Interviewer: The target is a carrier domain-containing protein from Actinomycetes: MANSLSRDRLRSDIAGILGEDPTTISDDENLIDRGLDSIRLLMLTTRWQNDGFDIGFLDLADEPTIAAWAELTR

The starting binder is a nanobody, numbered sequentially along its chain: EVQLVESGGGLVQPGGSLTLSCAASGFTLRFYIKAWYRQAPGKKRELVAFITYGGSTQYMDSVKGRFTISRDNAKNSVYLQMNSLRAEDTAVYYCAAIDAETFWASWGQGTLVTVSS

Predicted complex (target, then binder):
Amino acid sequence: MANSLSRDRLRSDIAGILGEDPTTISDDENLIDRGLDSIRLLMLTTRWQNDGFDIGFLDLADEPTIAAWAELTR
Amino acid sequence: EVQLVESGGGLVQPGGSLTLSCAASGFTLRFYIKAWYRQAPGKKRELVAFITYGGSTQYMDSVKGRFTISRDNAKNSVYLQMNSLRAEDTAVYYCAAIDAETFWASWGQGTLVTVSS
């Protein structure tokens, strides 16, 4: 049974790697425009894959928003 | 034209070793994040390891201690040394060059690794 990566965990982890307050990032905001680069995304996906979540770089690159990523992790 | 060409795949016994190579043409690999992915039958393509422009490496937990990613900028190549191979490592292995500033990636066509008695 795959673990669910919650929207709260996504937001917290993304804000953490960007060095920002989680409350300042809207769910529909383009994360590339917020400064999320490929290295940071690879680090996040490595962490998430290691924690047992079925989510990777290819899944996330098409629509880089918290809302879109939350849909992929259900 | 940008191309990545993987080689070194094959049939190997459990516990054996293989070295995968990926050579780039049409661009300079040095400036990209270099990654190895793999796709087992019926599964999504998953990250195995990557090496950054600066030489930092990351591995998924299931391959740590068994696989080593390395690069040779002069040969415009990236490598994956695979040791202590297990049946679960059976997959098509893909080389990727990932742009650091965007999420754009270039992919090779893959090389098959089969770990079987």
């Amino acid at each position: 049974m795959a673990n669910s990566l919650s929207r709260d965990r996504l937001r917290s982890d993304i804000a953490g790697i960007l060095g920002e307050d989680p409350t300042t990032i809207s769910d529909d905001e383009n994360l590339i425009d917020r400064g999320l680069d490929s290295i940071r995304l690879l680090m996040l996906t490595t962490r998430w894959q290691n924690d047992g979540f079925d989510i990777g770089f290819l899944d996330l690159a098409d629509e880089p928003t918290i809302a879109a990523w939350a849909e992929l992790t259900r | 034209e940008v191309q990545l060409v993987e080689s070194g795949g094959g049939l190997v016994q459990p516990g054996g070793s293989l070295t995968l190579s990926c050579a780039a043409s049409g661009f300079t690999l040095r400036f990209y994040i270099k990654a190895w992915y793999r796709q087992a039958p019926g599964k999504k393509r998953e990250l195995v390891a990557f090496i950054t422009y600066g030489g930092s490496t990351q591995y998924m937990d299931s391959v740590k201690g068994r696989f080593t990613i390395s690069r040779d900028n002069a040969k415009n190549s990236v490598y994956l040394q695979m040791n202590s191979l297990r049946a679960e490592d059976t997959a098509v292995y893909y080389c990727a060059a990932i742009d650091a500033e965007t999420f754009w990636a270039s992919w090779g066509q893959g090389t098959l690794v089969t770990v079987s008695s």

Designer: Every structure and outcome here is a computed prediction, with no laboratory measurement behind it.

Interviewer: Should a binder carrying p.Ile98Asn and p.Asp99His in CDR3 bind worse than the starting design?

Designer: No, it should bind about the same, so the start remains our template, the best design so far. Ile98 packs against target Leu42 and Phe57, which the polar Asn98 only grazes. His99 keeps the backbone hydrogen bond to target Ser38, while binder Phe103 loses its packing on Ser38 and Phe57.

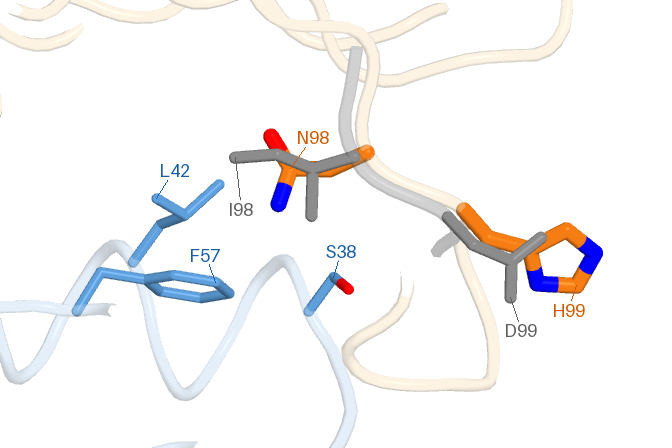
Substitutions p.Ile98Asn and p.Asp99His, old side chains gray and new orange, with target Ser38, Leu42 and Phe57 in blue. Dashes in these pictures mark polar contacts in a single prediction; the text goes by what most predictions agree on, which may be fewer bonds.

Interviewer: Do p.Phe50Ile in CDR2 and p.Ala100Gln in CDR3 weaken binding?

Designer: Yes, they are predicted to. In the template, Phe50 rests on target Leu42, and Ala100 bonds backbone to backbone with target Ser38. The variant cannot be placed reliably, so its contacts are unknown.

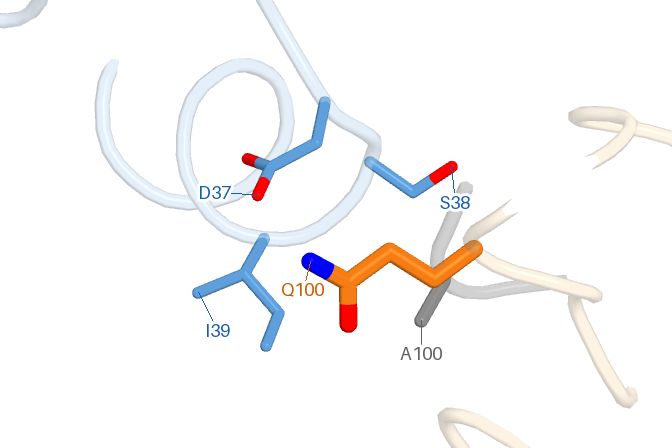
Substitution p.Ala100Gln, overlaid on the template's pose, with target Asp37, Ser38 and Ile39.

Interviewer: What would you expect from p.Phe50Ile with p.Asp99Tyr, p.Thr102Gln and p.Phe103Tyr in CDR3?

Designer: Probably weaker binding, with no dependable pose. The template's Phe103 sits in a largely hydrophobic target pocket that includes Ile32, Leu36, Leu41, Phe57 and Ala61. Burying a tyrosine hydroxyl there may be costly, but any of the four substitutions could be responsible.

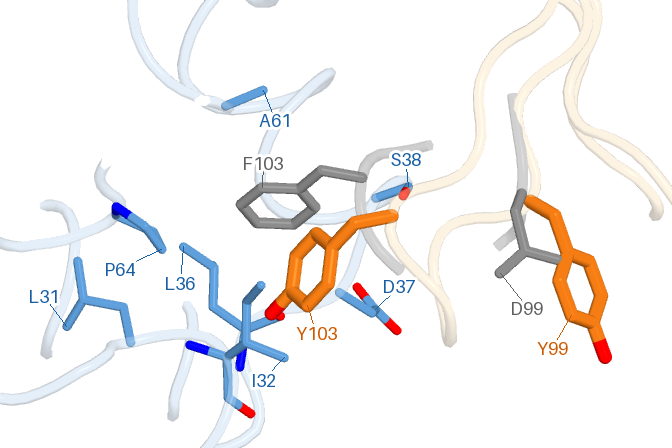
Substitutions p.Phe103Tyr and p.Asp99Tyr, overlaid near target Ile32, Leu36 and Ser38.

Interviewer: Should p.Phe50Ile with p.Gln58Ser, both in CDR2, bind worse than the template?

Designer: Yes, it should, and its placement is uncertain. Binder Gln58 only brushes target Thr46, so I suspect the loss of the aromatic ring against target Leu42.

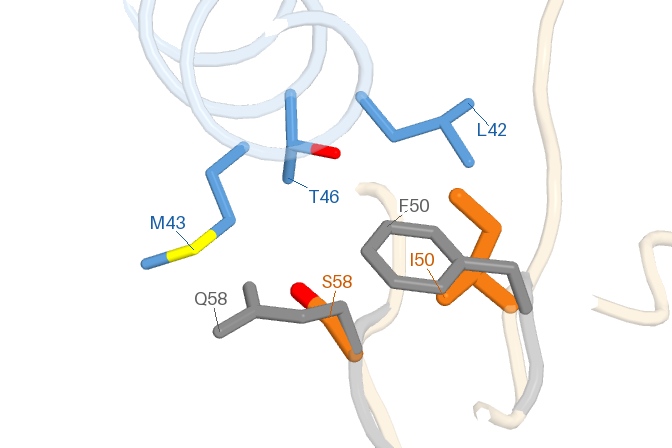
Substitutions p.Phe50Ile and p.Gln58Ser, overlaid near target Leu42, Met43 and Thr46.

Interviewer: Does p.Ile33Tyr in CDR1 weaken binding?

Designer: Yes, in the prediction, and no clear pose emerges. Ile33 fits against target Ser38, Ile39 and Leu42. That patch may suit a compact, branched side chain better than a long ring with a polar tip.

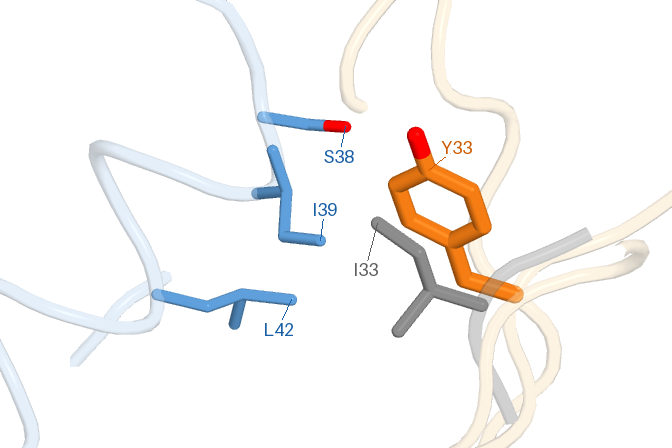
Substitution p.Ile33Tyr with target Ser38, Ile39 and Leu42.

Interviewer: What should p.Phe50Leu, p.Tyr59Ile, p.Ala100Val and p.Phe103Tyr do?

Designer: Probably weaken binding. Tyr59 in CDR2 merely skims target Thr46 and Asn50, making the binder's two replaced phenylalanines likelier causes, though there is no trustworthy pose to check.

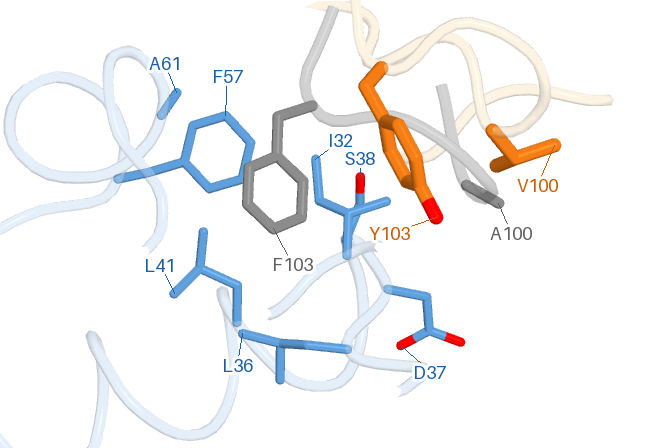
Substitutions p.Phe103Tyr and p.Ala100Val, overlaid near target Ile32, Ser38 and Leu41.

Interviewer: Should p.Ile33Leu with p.Phe103Glu bind worse?

Designer: Yes, it is predicted to, and it finds no settled position. Glutamate would bring a charge into the hydrophobic pocket, beside the target's acidic Asp37. The reshaped side chain at binder position 33 may also contribute.

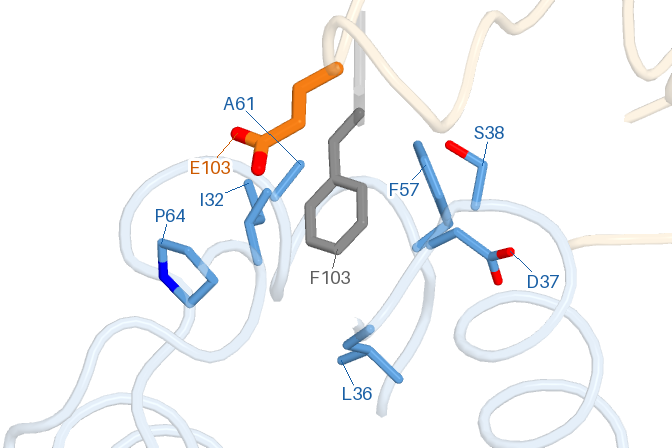
Substitution p.Phe103Glu, overlaid near target Ile32, Leu36 and Asp37.

Interviewer: Do p.Phe50Leu, p.Asp99Gln, p.Thr102Phe and p.Phe103Ile weaken binding?

Designer: Yes, as modelled. Leucine and isoleucine remain hydrophobic but may not cover the surface that the flat rings did. With four substitutions and an uncertain pose, that is only an inference.

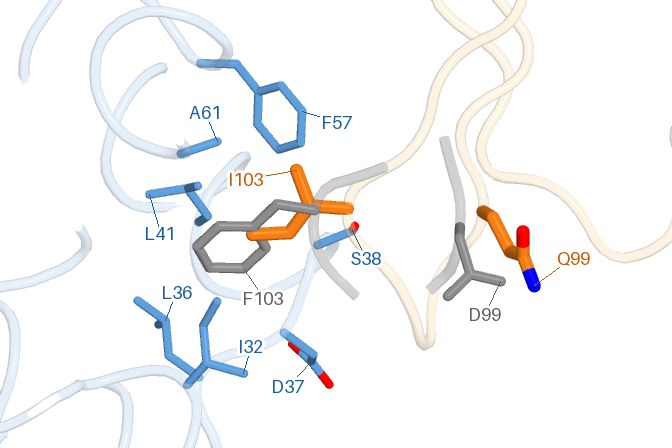
Substitutions p.Phe103Ile and p.Asp99Gln with target Ile32, Ser38 and Phe57.

Interviewer: What would you expect from p.Ile98Tyr alone?

Designer: Probably weaker binding, without a reliable pose. The design with Asn98 holds level, so the space beside target Leu42 and Phe57 may tolerate polarity better than bulk.

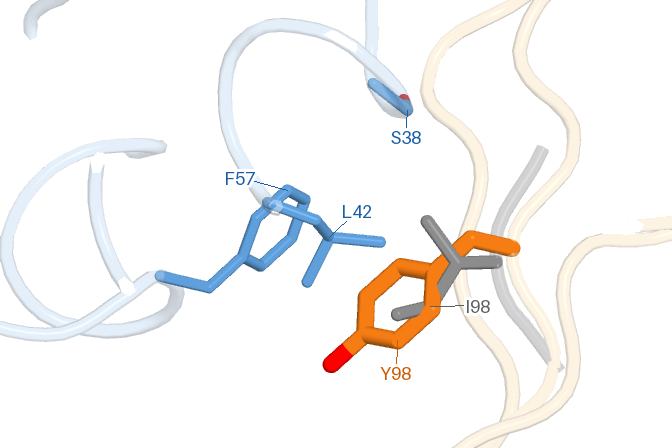
Substitution p.Ile98Tyr, overlaid near target Ser38, Leu42 and Phe57.

Interviewer: Should p.Phe50Tyr, p.Ile98Val, p.Asp99Glu and p.Phe103Thr together bind worse?

Designer: Yes, they should, so the start is still the template. Valine and threonine shrink two side chains that meet target Phe57, possibly leaving gaps, but the pose is too doubtful to tell.

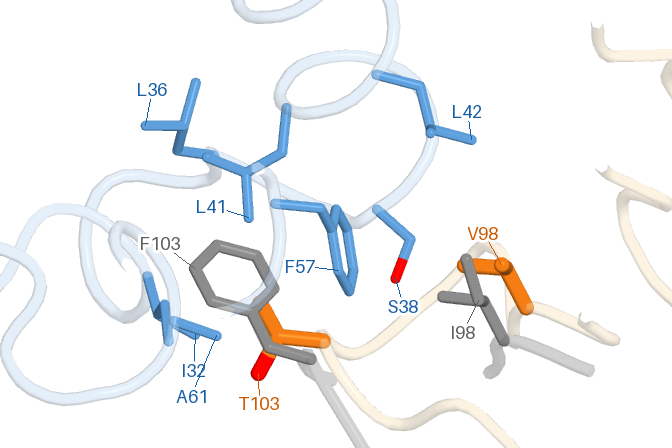
Substitutions p.Phe103Thr and p.Ile98Val with target Leu41, Leu42 and Phe57.

Interviewer: Do p.Asp99Ala and p.Ala100Arg weaken binding?

Designer: No, they strengthen predicted binding, and this design becomes the template. Both positions keep their backbone hydrogen bonds to target Ser38, and Arg100 adds another. Removing an acid and adding a base may also suit the nearby target Asp37, though neither substitution is isolated.

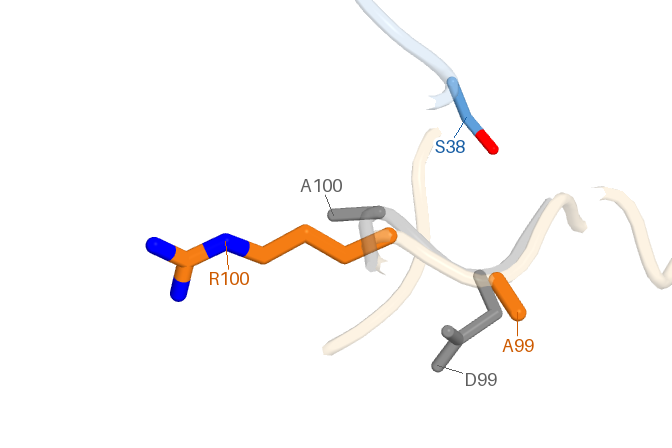
Substitutions p.Ala100Arg and p.Asp99Ala with target Ser38.

Interviewer: What should p.Phe50Val, p.Thr52Ser, p.Arg100Gly and p.Phe103Leu do?

Designer: Probably weaken binding greatly. Every side chain shrinks, including Thr52 in CDR2, which leans on target Ile39. Lost packing and a floppier CDR3 are plausible causes, but no convincing pose is available.

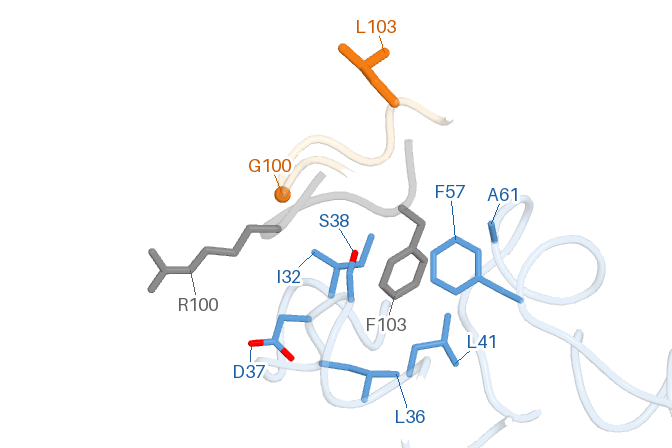
Substitutions p.Phe103Leu and p.Arg100Gly, overlaid near target Asp37, Ser38 and Leu41.

Interviewer: Should p.Tyr53Gln in CDR2 bind worse than the template?

Designer: No, it should bind better, and it is carried forward. Tyr53 has no consistent target contact, and Gln53 only grazes target Ile39, which explains little. The benefit may be indirect, since binder Arg100 now packs against target Asp37 and forms a salt bridge with it.

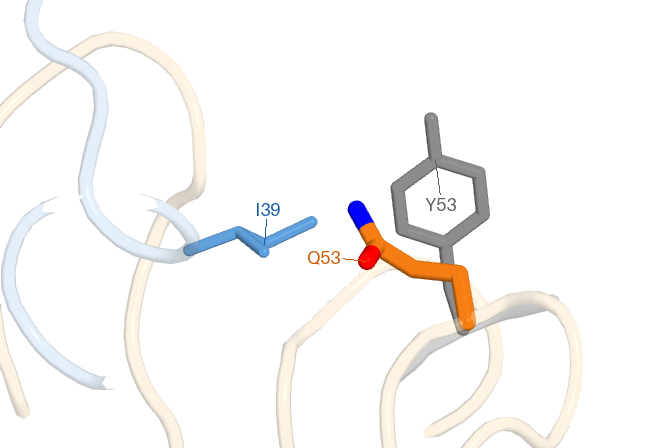
Substitution p.Tyr53Gln with target Ile39.

Interviewer: Do p.Lys34Met, p.Gln58Val, p.Glu101Tyr and p.Ala105Val weaken binding?

Designer: No, computed binding improves, making this the template. Val58 gains packing on target Thr46. In CDR3, Glu101 only brushed target Ile32, whereas Tyr101 lies against target Asp37, perhaps also easing repulsion between acids. Val105 lightly touches target Phe57 and Leu58, and the binder's framework Tyr37 now meets that leucine. Met34 in CDR1, like the lysine before it, makes no steady contact. The credit belongs to the group.

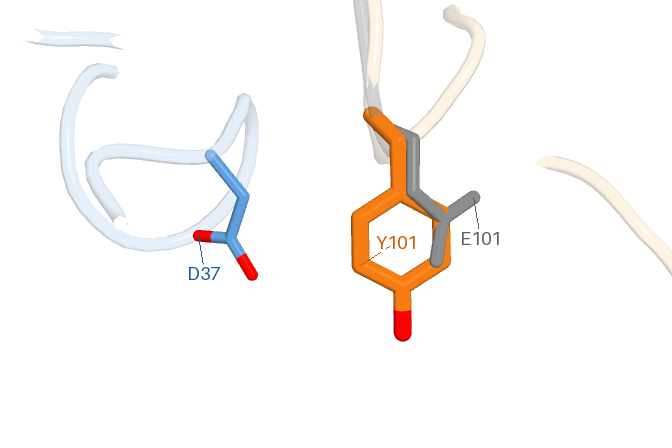
Substitution p.Glu101Tyr with target Asp37.

Interviewer: What would you expect from p.Phe50Leu, p.Thr52Ile, p.Tyr59Glu and p.Arg100Ser?

Designer: Probably weaker binding. Ser100 keeps the backbone bonds to target Ser38 but loses arginine's salt bridge to Asp37 and its packing on Asp37 and Ile39. Leu50 still reaches target Leu42, yet Ile52 scarcely meets target Ile39, Glu59 has no steady contact, and Val58 comes off target Thr46. Both loops may share the cost.

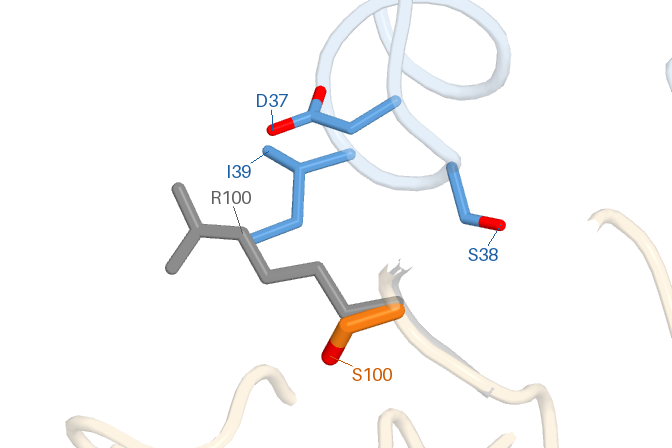
Substitution p.Arg100Ser with target Asp37, Ser38 and Ile39.

Interviewer: Should p.Thr102Ser bind worse?

Designer: No, it should bind about the same, and the template keeps threonine. The hydrogen bond to target Ser38 involves backbone and survives, suggesting that threonine's methyl group matters little. Binder Ile33 loses its packing on target Leu42 without evident cost.

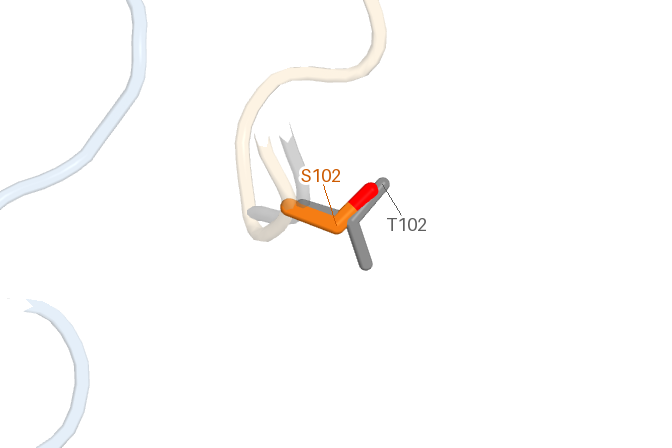
Substitution p.Thr102Ser, with no target residue near enough to draw.

Interviewer: Do p.Ile33Trp, p.Thr52Val, p.Tyr59Asn and p.Phe103Leu weaken binding?

Designer: Yes, by a large predicted margin. Leu103 gains a backbone bond to target Ser38 but loses target Leu41, Phe57 and Ala61. Trp33 no longer packs on Ser38, and Val52 and Asn59 make no steady contact. Framework contacts shift too: binder Leu47 reaches target Leu42 and Gln49, while binder Lys44 loses its salt bridge to target Asp54. The nanobody may be sitting differently.

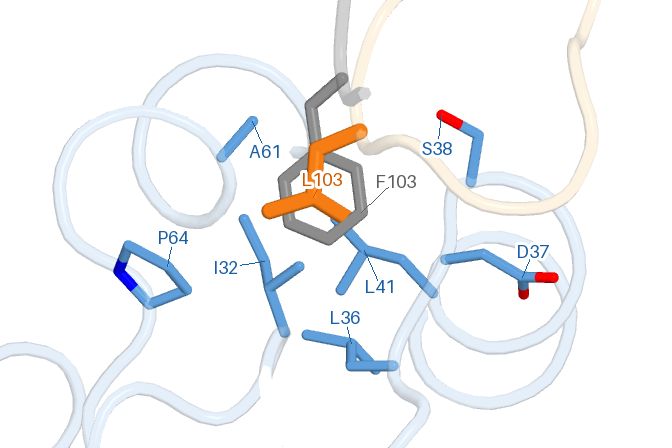
Substitution p.Phe103Leu with target Ile32, Leu36, Asp37 and Pro64.

Interviewer: What should p.Val58Thr, p.Ala99Gly, p.Phe103Leu and p.Val105Pro do?

Designer: Probably weaken binding sharply. Leu103 retains only target Ile32, Leu41 and Ala61, apparently underfilling the pocket, and Thr58 hardly reaches target Thr46. Gly99 keeps its backbone bond and Pro105 gains packing on target Leu58, but these do not seem to compensate.

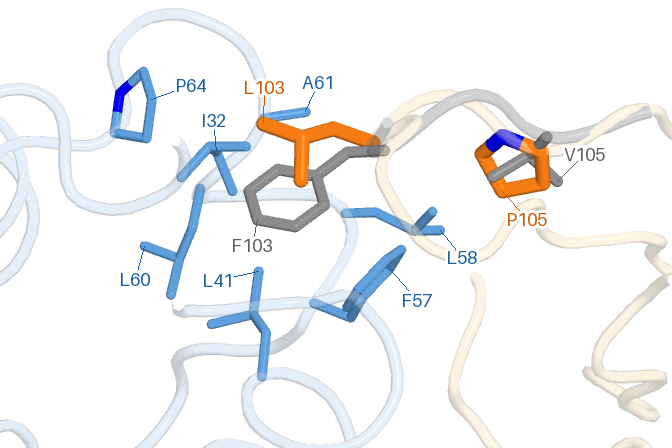
Substitutions p.Phe103Leu and p.Val105Pro with target Ile32, Leu41, Leu58 and Ala61.

Interviewer: Should p.Arg100Asn with p.Phe103Gln bind worse than the template?

Designer: Yes, far worse in the prediction. Asn100 keeps only the backbone-to-backbone bond with target Ser38. Gln103 touches target Ala61 and hydrogen-bonds to its backbone but abandons the rest of the pocket. That seems a poor exchange for a salt bridge and a buried ring.

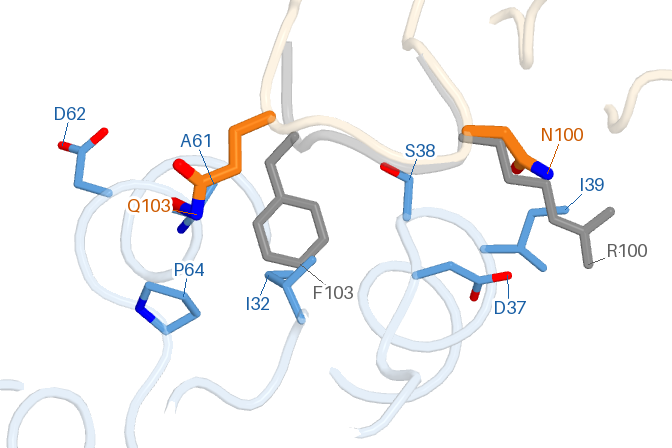
Substitutions p.Phe103Gln and p.Arg100Asn with target Asp37, Ser38 and Ala61.

Interviewer: Which design is best overall?

Designer: The one carrying p.Lys34Met, p.Tyr53Gln, p.Gln58Val, p.Asp99Ala, p.Ala100Arg, p.Glu101Tyr and p.Ala105Val. It is predicted to bind far better than the start, with moderate confidence in its interface: EVQLVESGGGLVQPGGSLTLSCAASGFTLRFYIMAWYRQAPGKKRELVAFITQGGSTVYMDSVKGRFTISRDNAKNSVYLQMNSLRAEDTAVYYCAAIARYTFWVSWGQGTLVTVSS

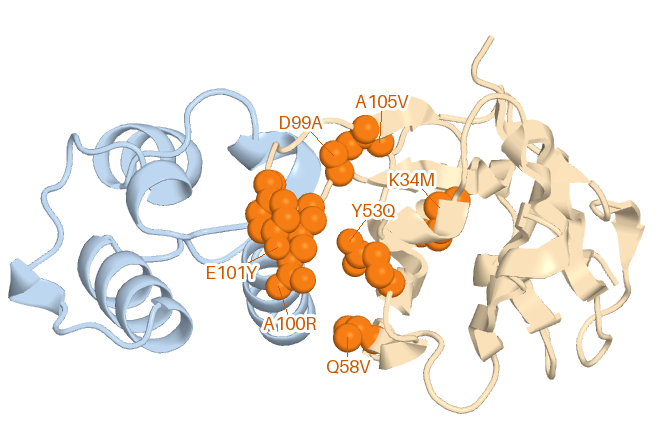
The whole final complex, target pale blue and binder pale orange, with side chains that differ from the start as orange spheres.

Interviewer: What does this target want from a binder?

Designer: The predictions favor phenylalanine at binder position 103, filling the pocket of target Ile32, Leu36, Leu41, Phe57 and Ala61. They also favor hydrophobic cover for target Leu42 from binder Ile33, Phe50 and Ile98. Every design replacing either phenylalanine fares worse, although always alongside other substitutions.

Binder positions 99, 100 and 102 hold target Ser38 through backbone hydrogen bonds, which survive several side-chain changes. Near target Asp37, the favored CDR3 is less acidic, with arginine at 100 for a salt bridge and tyrosine at 101 for packing. In CDR2, glutamine at 53 helps on its own, while the small, branched Thr52 and Val58 meet target Ile39 and Thr46.

The framework takes part as well, though no substitution probes it. Binder Tyr37 and Trp107 pack on target Leu58, binder Lys44 pairs with target Asp54 and Asp59, and binder Asp61 hydrogen-bonds to target Asn50.

The predictions argue against a bulky tyrosine at binder position 33 or 98, and against combinations that shorten Arg100 or put smaller or more polar side chains at 50 and 103.